Interviewer: The target is a secondary thiamine-phosphate synthase enzyme from a Planctomycetota bacterium: MIDQSVARSDVQTGLCHIFLQHTSASLLLSENADPAVQVDLEHFMQRIIRDGDPAYRHTSEGPDDMSAHLRSVLTGSFLTLPVVEHRLGLGVWQGVYLWEHRYQGRKRRLVLTIQGEGRTL

The starting binder is a nanobody, numbered sequentially along its chain: QVQLQESGGGLVQPGGSLRLSCAASGSTSTPKGMGWYRQVPGKERELVATIFSAGMRMFADSARGRFTISRGNAKNTVYLQMNNLKPEDTAVYYCWSFNTEGGPSLTWGQGTQVTVSS

Structure prediction before any mutation:
């Protein structure tokens, strides 16, 4: 859990860099209460990046592999978030989400780099 | 009109596992998305896990790596497998379903209580 890692870091004010060590999933900030937002995001992505598009030349790992790479390029594999008072400085309606772009997901690893000013007295 | 029924909640010790089920009735088509949100006492509600009709999934960081979401053979049932449960996972868990048959609609279940305590 990212918030717990930030709390344990002794950083009061600074930055949290989150890197997803994969090319077939994404990290995003998303609205944390309304499922329609997530459905609309997926629908949009299906419209512009289709599984198994015959124009793809990379086909050896199944129809969901090249589309997952394309989605990952568009959405990115990292977030940089503020640390404020030993916590992520997120808005109340924001959550950090993992978007799995493969039909069968794998365990996804995150690398956190937390830097800034530590605790004062 | 789509109706959702959750089941599988209960009391479990920390580190334990539970499997929640959600069955949809009143529709013959696969929903565009189904998933779970939770209401933790004293906190904002949180979308926990989503599975889309095409098979893609979305997970909150709090659930990442501990929870899995799957669809049943009938495609109108969704399961949330919760492993390595922590007291912070104590909440009412609600199933939701987004369907476009007859126009876009979002349906919520009545909720099932999950309590994690020693």
């Amino acid at each position: 859990m990212i918030d717990q890692s930030v709390a344990r870091s002794d950083v009061q004010t600074g930055l949290c860099h989150i890197f997803l060590q994969h090319t077939s999933a994404s990290l995003l900030l998303s609205e944390n209460a309304d499922p329609a937002v997530q459905v609309d995001l997926e629908h949009f992505m299906q419209r512009i990046i289709r599984d198994g598009d015959p124009a793809y030349r990379h086909t050896s790992e199944g129809p969901d592999d090249m589309s997952a790479h394309l989605r990952s390029v568009l959405t990115g594999s990292f977030l940089t978030l503020p640390v404020v008072e030993h916590r992520l400085g997120l808005g109340v309606w924001q959550g950090v989400y993992l978007w799995e772009h493969r039909y069968q997901g794998r365990k996804r690893r995150l690398v956190l780099t937390i830097q800034g000013e530590g605790r004062t007295l | 009109q789509v109706q959702l029924q959750e089941s599988g909640g209960g009391l479990v010790q920390p580190g334990g596992s539970l499997r929640l089920s959600c069955a949809a009735s009143g529709s013959t088509s696969t929903p565009k998305g189904m998933g779970w949100y939770r209401q933790v006492p004293g906190k904002e509600r949180e979308l926990v896990a989503t599975i889309f009709s095409a098979g893609m999934r979305m997970f909150a960081d709090s659930a990442r790596g501990r929870f899995t979401i799957s669809r049943g053979n009938a495609k109108n049932t969704v399961y949330l497998q919760m492993n390595n449960l922590k007291p912070e996972d104590t909440a009412v868990y609600y199933c939701w379903s987004f369907n476009t048959e007859g126009g876009p609609s979002l349906t919520w279940g009545q909720g099932t209580q999950v309590t994690v305590s020693s």

Designer: All structures and binding effects here are computed estimates, untested by experiment.

Interviewer: Trial 1 changes the binder with T28I. What is the predicted effect on binding?

Designer: Negligible. Neither threonine nor isoleucine makes steady contact with the target from this CDR1 position. The starting design stays as the parent sequence.

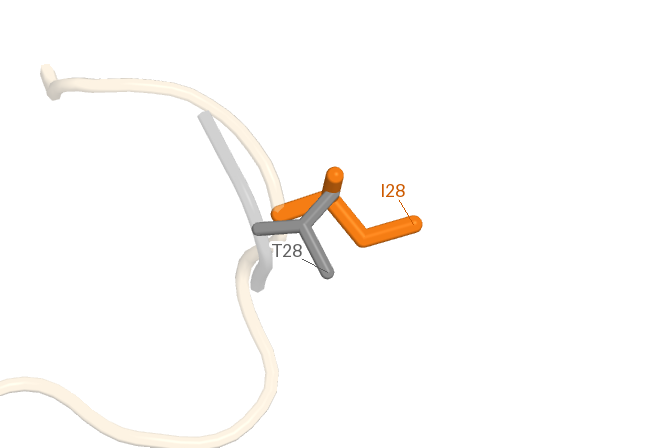
T28I, with no target residue close enough to draw; close-ups show old side chains in gray, new ones in orange and target residues in blue. In every panel, a dashed line is a polar contact in that particular model; the text counts only contacts that most of the models share.

Interviewer: How do F52I and F59L together affect binding in trial 2?

Designer: They erode predicted binding severely. In the parent's CDR2, F52 rests against target Q38, V39 and E42, while F59 shares a backbone hydrogen bond with target L98. The variant has no reliable pose, so its contacts are unknown and neither change can be singled out.

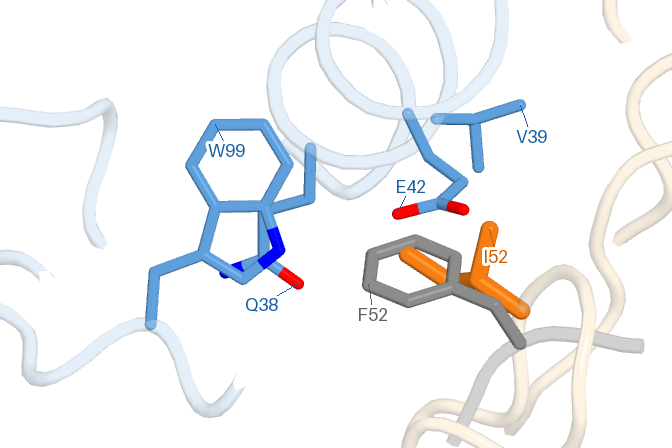
F52I with target Q38, V39, E42 and W99.

Interviewer: Trial 3 pairs R57N with M58W. Tighter or looser than the parent sequence?

Designer: Far looser, by prediction, with no dependable pose. In CDR2, R57 hydrogen-bonds to the backbone of target E100 and Y103, and M58 nestles against target L28, Q38, Y97 and W99. Asparagine may lack the reach, or tryptophan may be too bulky.

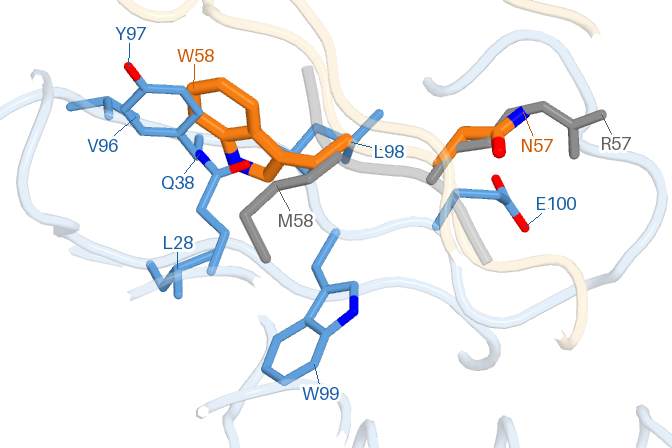
R57N and M58W laid onto the parent's pose, near target L28, Q38 and V96 through E100.

Interviewer: Does trial 4, T50P with F98H, lose affinity?

Designer: Yes, the predicted loss is large, and the pose is uncertain. T50 in CDR2 hydrogen-bonds to target Q38, and F98 in CDR3 covers A36 and V39 on a target helix. Proline removes the hydroxyl and constrains the backbone, while histidine brings polarity to a nonpolar patch. Either could matter.

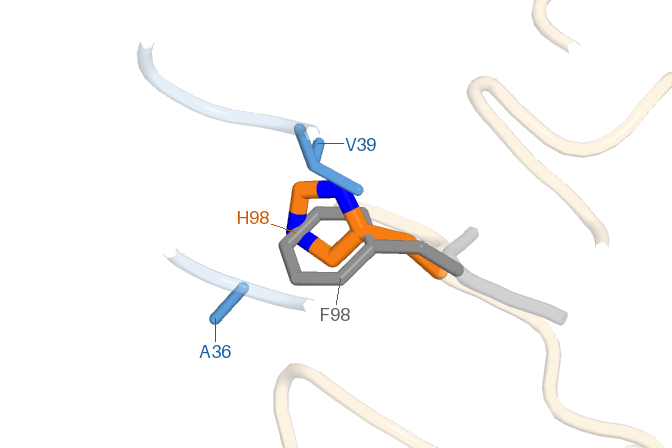
F98H with target A36 and V39.

Interviewer: Do G55L and F59W do anything to binding in trial 5?

Designer: Yes, they are expected to weaken it greatly. G55 in CDR2 only grazes target R102 and Y103, and F59 bonds to target L98 through its backbone. Both changes add bulk, but without a trustworthy pose, crowding is only a guess.

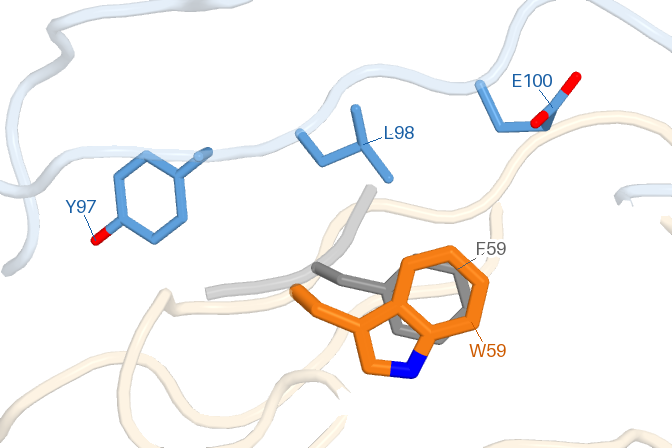
F59W with target Y97, L98 and E100.

Interviewer: Does trial 6, M56Y with M58A, enhance binding?

Designer: No, it sharply reduces predicted binding, and no clear pose emerges. M56 in CDR2 lies against target E42, R71, H101 and Y103, where tyrosine would be larger and stiffer. Alanine, meanwhile, would leave empty most of the space M58 fills beside target Y97 and W99.

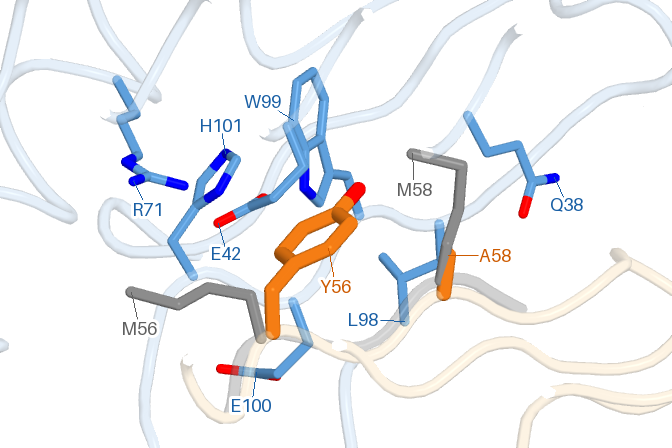
M56Y and M58A laid onto the parent's pose, near target Q38, E42, R71 and L98 through H101.

Interviewer: Trial 7 combines T50V and F59R. What is the consequence, briefly?

Designer: A steep predicted decline, with the pose unresolved. Valine resembles threonine in shape but cannot make its hydrogen bond to target Q38. Arginine introduces charge where the binder pairs with the target strand at L98. The two effects cannot be separated.

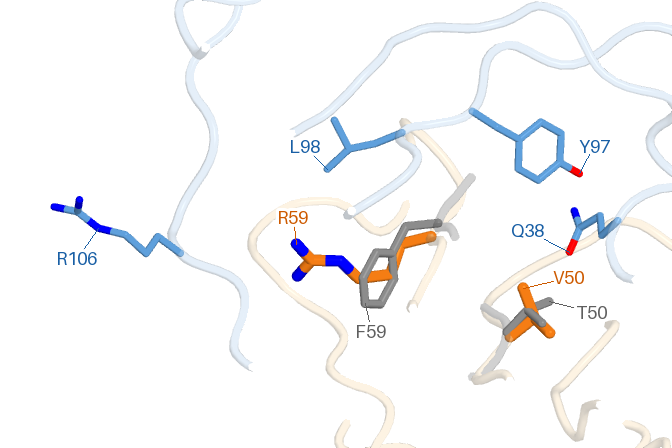
T50V and F59R laid onto the parent's pose, near target Q38, Y97, L98 and R106.

Interviewer: What do T50L and M56F do to binding in trial 8?

Designer: They badly erode it in the prediction, leaving no credible pose. Leucine also lacks a hydroxyl for target Q38, and phenylalanine puts a rigid ring where flexible methionine meets target E42 and R71. Either might disturb the fit.

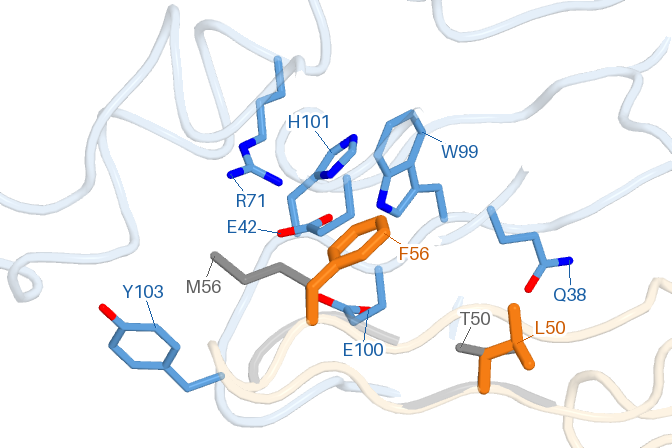
T50L and M56F laid onto the parent's pose, near target Q38, E42, R71, W99, H101 and Y103.

Interviewer: Is trial 9, F52I with M58I, tighter or looser?

Designer: Much looser, as modeled, and its placement is unreliable. F52 and M58 both touch target Q38. Isoleucine keeps them hydrophobic but branches close to the backbone, so shape may be the difficulty at one or both.

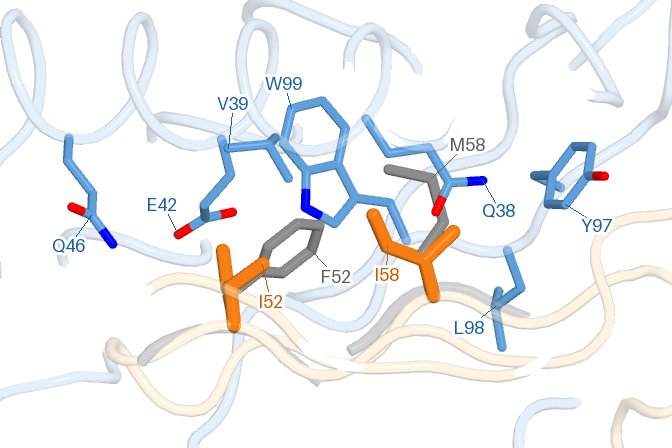
F52I and M58I laid onto the parent's pose, near target Q38, V39, E42, Q46, Y97 and W99.

Interviewer: Trial 10 is M58I alone. Does it lose affinity?

Designer: Yes, predicted affinity falls heavily, and this change alone is enough to leave the pose in doubt. I infer that methionine's long, flexible, unbranched chain fits among target L28, Q38, Y97 and W99 in a way isoleucine cannot. That is also consistent with the tryptophan and alanine variants.

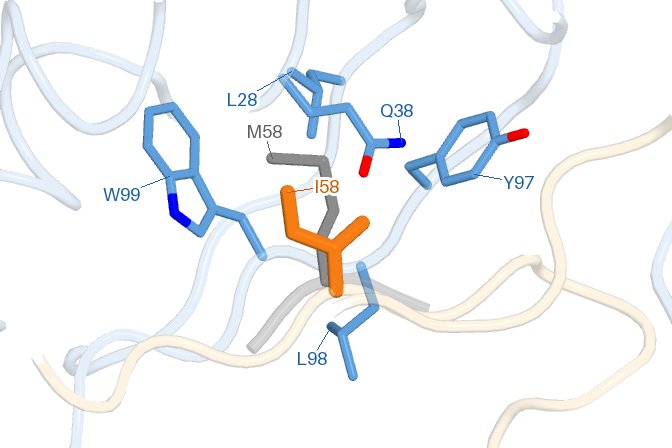
M58I laid onto the parent's pose, near target L28, Q38, Y97, L98 and W99.

Interviewer: Does R57S do anything in trial 11?

Designer: Yes, it weakens predicted binding, though less drastically, and the pose is again uncertain. Serine could in principle keep the backbone bond with target E100, but is probably too short to replace arginine's side-chain bond to the backbone of target Y103.

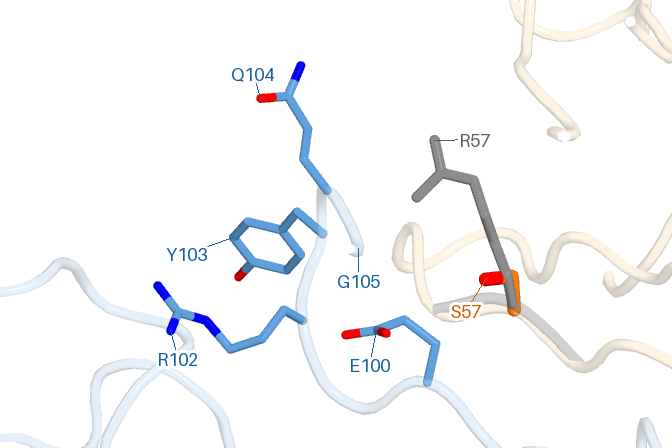
R57S with target E100 and R102 through G105.

Interviewer: Does trial 12, F52N with L106Y, enhance binding?

Designer: No, computed binding drops a long way, with no convincing pose. Asparagine gives up the ring that covers target Q38, V39 and E42. Tyrosine enlarges a CDR3 residue that leans on target P35. Which matters more is unclear.

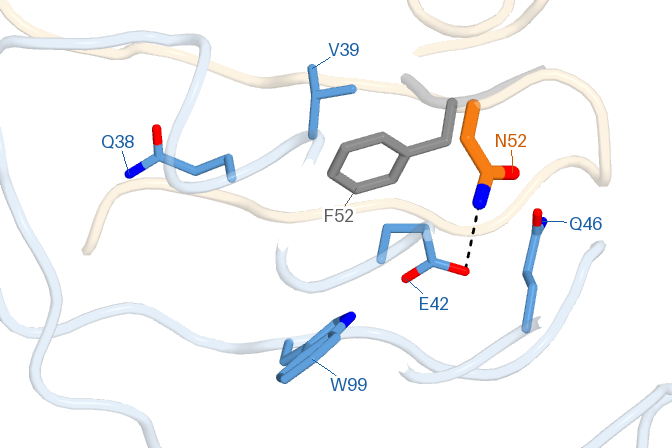
F52N with target Q38, V39, E42, Q46 and W99.

Interviewer: Trial 13 joins F52I and M56F. Your short verdict?

Designer: A large predicted decline. Both original residues touch target E42, and the changes remove a ring from one while adding a ring to the other. No dependable pose shows what follows. The parent sequence is still the starting design.

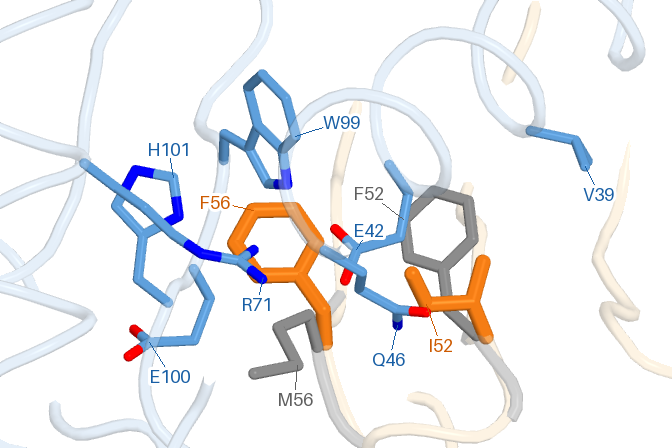
F52I and M56F laid onto the parent's pose, near target V39, E42, Q46, R71, W99 and H101.

Interviewer: How do T28I and M56G change binding in trial 14?

Designer: They boost predicted binding greatly, and both enter the parent sequence. I28 still has no steady contact and was neutral alone, which points to M56G. Glycine gives up methionine's packing on target E42, R71, H101 and Y103, and merely brushes E100 and R102. Binder F52 also loses touch with target V39.

Lost contacts do not explain a gain. Perhaps a large side chain is unwelcome on this polar patch, or glycine lets CDR2 bend more comfortably. Both ideas fit the earlier aromatic variants, though those carried other changes.

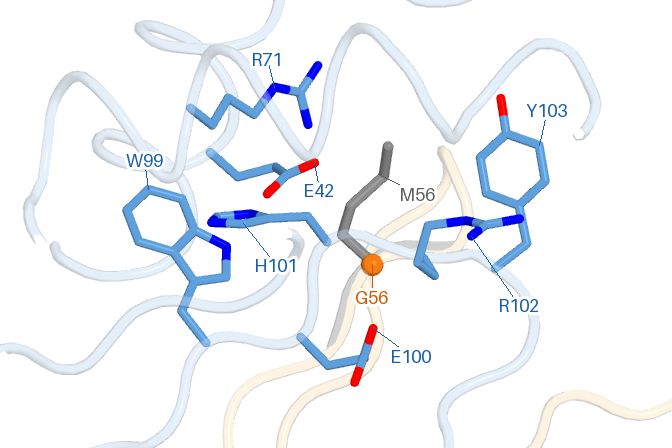
M56G with target E42, R71 and W99 through Y103.

Interviewer: Against that new parent, is F98V in trial 15 tighter or looser?

Designer: Tighter, by prediction, so it is carried forward. Valine keeps the contact with target V39 and gives up A36, while binder F52 regains V39. A compact nonpolar side chain may let both binder residues settle against the helix.

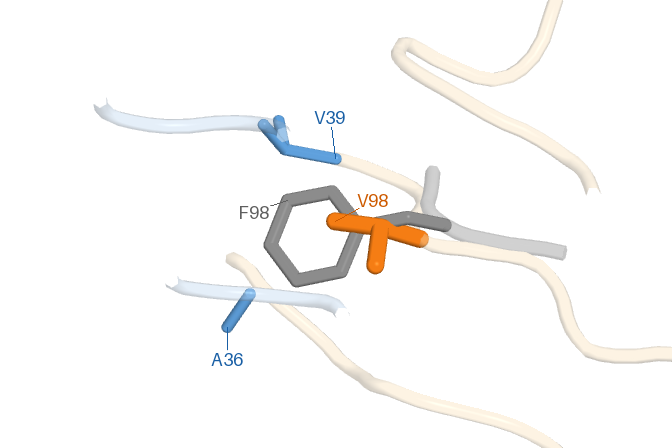
F98V with target A36 and V39.

Interviewer: Does F52S lose affinity in trial 16?

Designer: Yes, predicted affinity is lower. Serine touches and hydrogen-bonds to target E42 but abandons Q38 and V39. Binder K32 picks up packing on target V39, a salt bridge with D40 and a hydrogen bond with H43. However, framework L47 loses its backbone bond with target N32 and its contact with A33. The binder seems to shift, and the new polar contacts apparently fail to compensate. F52 stays.

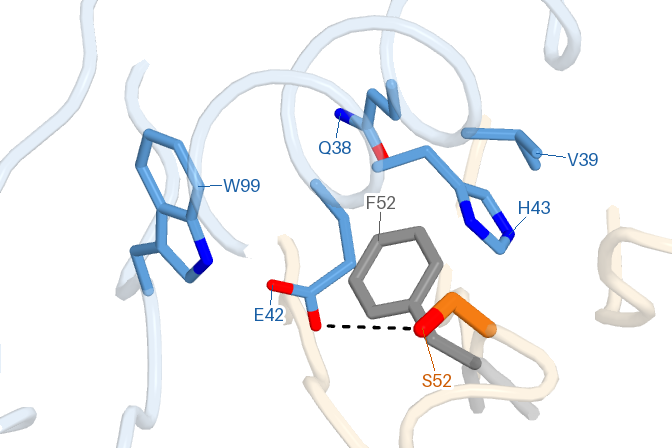
F52S with target Q38, V39, E42, H43 and W99.

Interviewer: Do R57Y and M58V affect binding in trial 17?

Designer: Yes, they strongly weaken it in the prediction, and the pose becomes unreliable. Tyrosine may not reproduce arginine's bond to target Y103, and valine is short and branched for the space beside target Y97 and W99. Both positions were already sensitive to single changes.

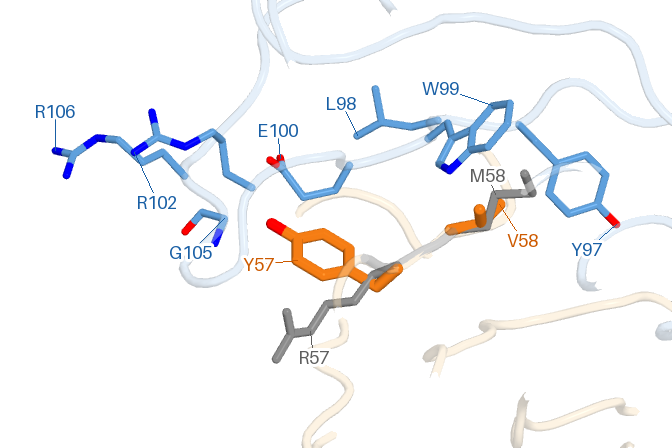
R57Y and M58V laid onto the parent's pose, near target Y97 through E100, R102, G105 and R106.

Interviewer: Does L106I enhance binding in trial 18?

Designer: No, predicted binding is essentially unaltered. Isoleucine rests on target P35 as leucine does, suggesting either nonpolar shape serves, although binder Y37 loses contact with target A33. The change is not kept.

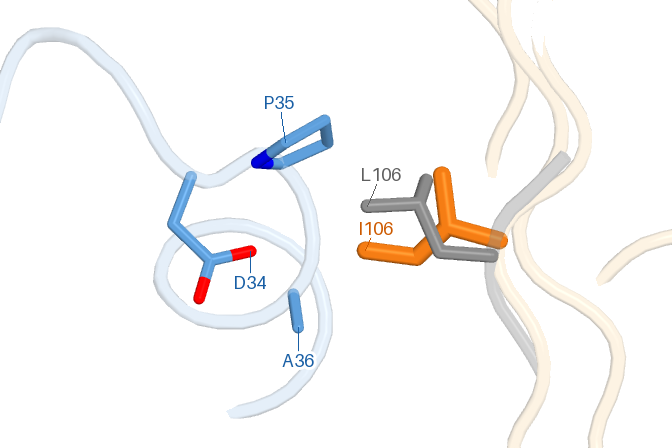
L106I with target D34, P35 and A36.

Interviewer: Which design is best overall?

Designer: The one carrying T28I, M56G and F98V, predicted to bind far better than the start, with a confidently modeled interface: QVQLQESGGGLVQPGGSLRLSCAASGSISTPKGMGWYRQVPGKERELVATIFSAGGRMFADSARGRFTISRGNAKNTVYLQMNNLKPEDTAVYYCWSVNTEGGPSLTWGQGTQVTVSS

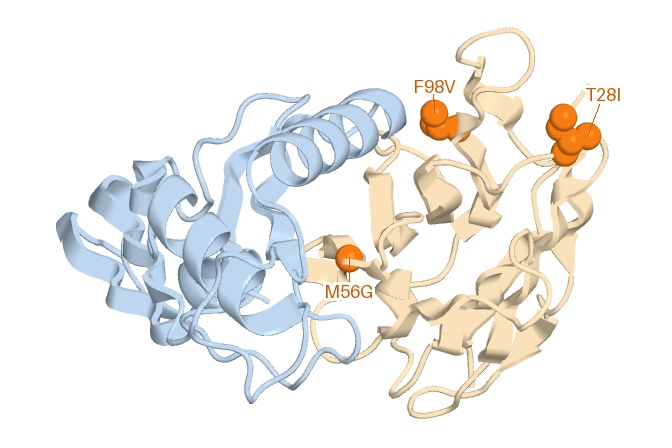
The final complex, with the target pale blue, the binder pale orange and the side chains changed by T28I, M56G and F98V as orange spheres.

Interviewer: What does this target want from a binder?

Designer: The predictions favor a binder that grips both a strand and a helix. Binder D61, F59 and R57 make backbone hydrogen bonds with target V96, L98 and E100, with arginine also reaching Y103. Between strand and helix, flexible M58 packs against target L28, Q38, Y97 and W99.

On the helix, they favor aromatic F52 over target Q38, V39 and E42, and compact, nonpolar V98 against V39. Binder W96, W108 and leucine or isoleucine at 106 cover target P35, while L47 holds the adjoining loop. Position 56 does best with glycine among the residues tried, and 28 seems to matter little.

The predictions argue against branching at 58, serine at 52 or 57, and bulk at 56. Keeping T50's hydroxyl for target Q38 and the ring of F59 also looks prudent, though those positions were only changed alongside others.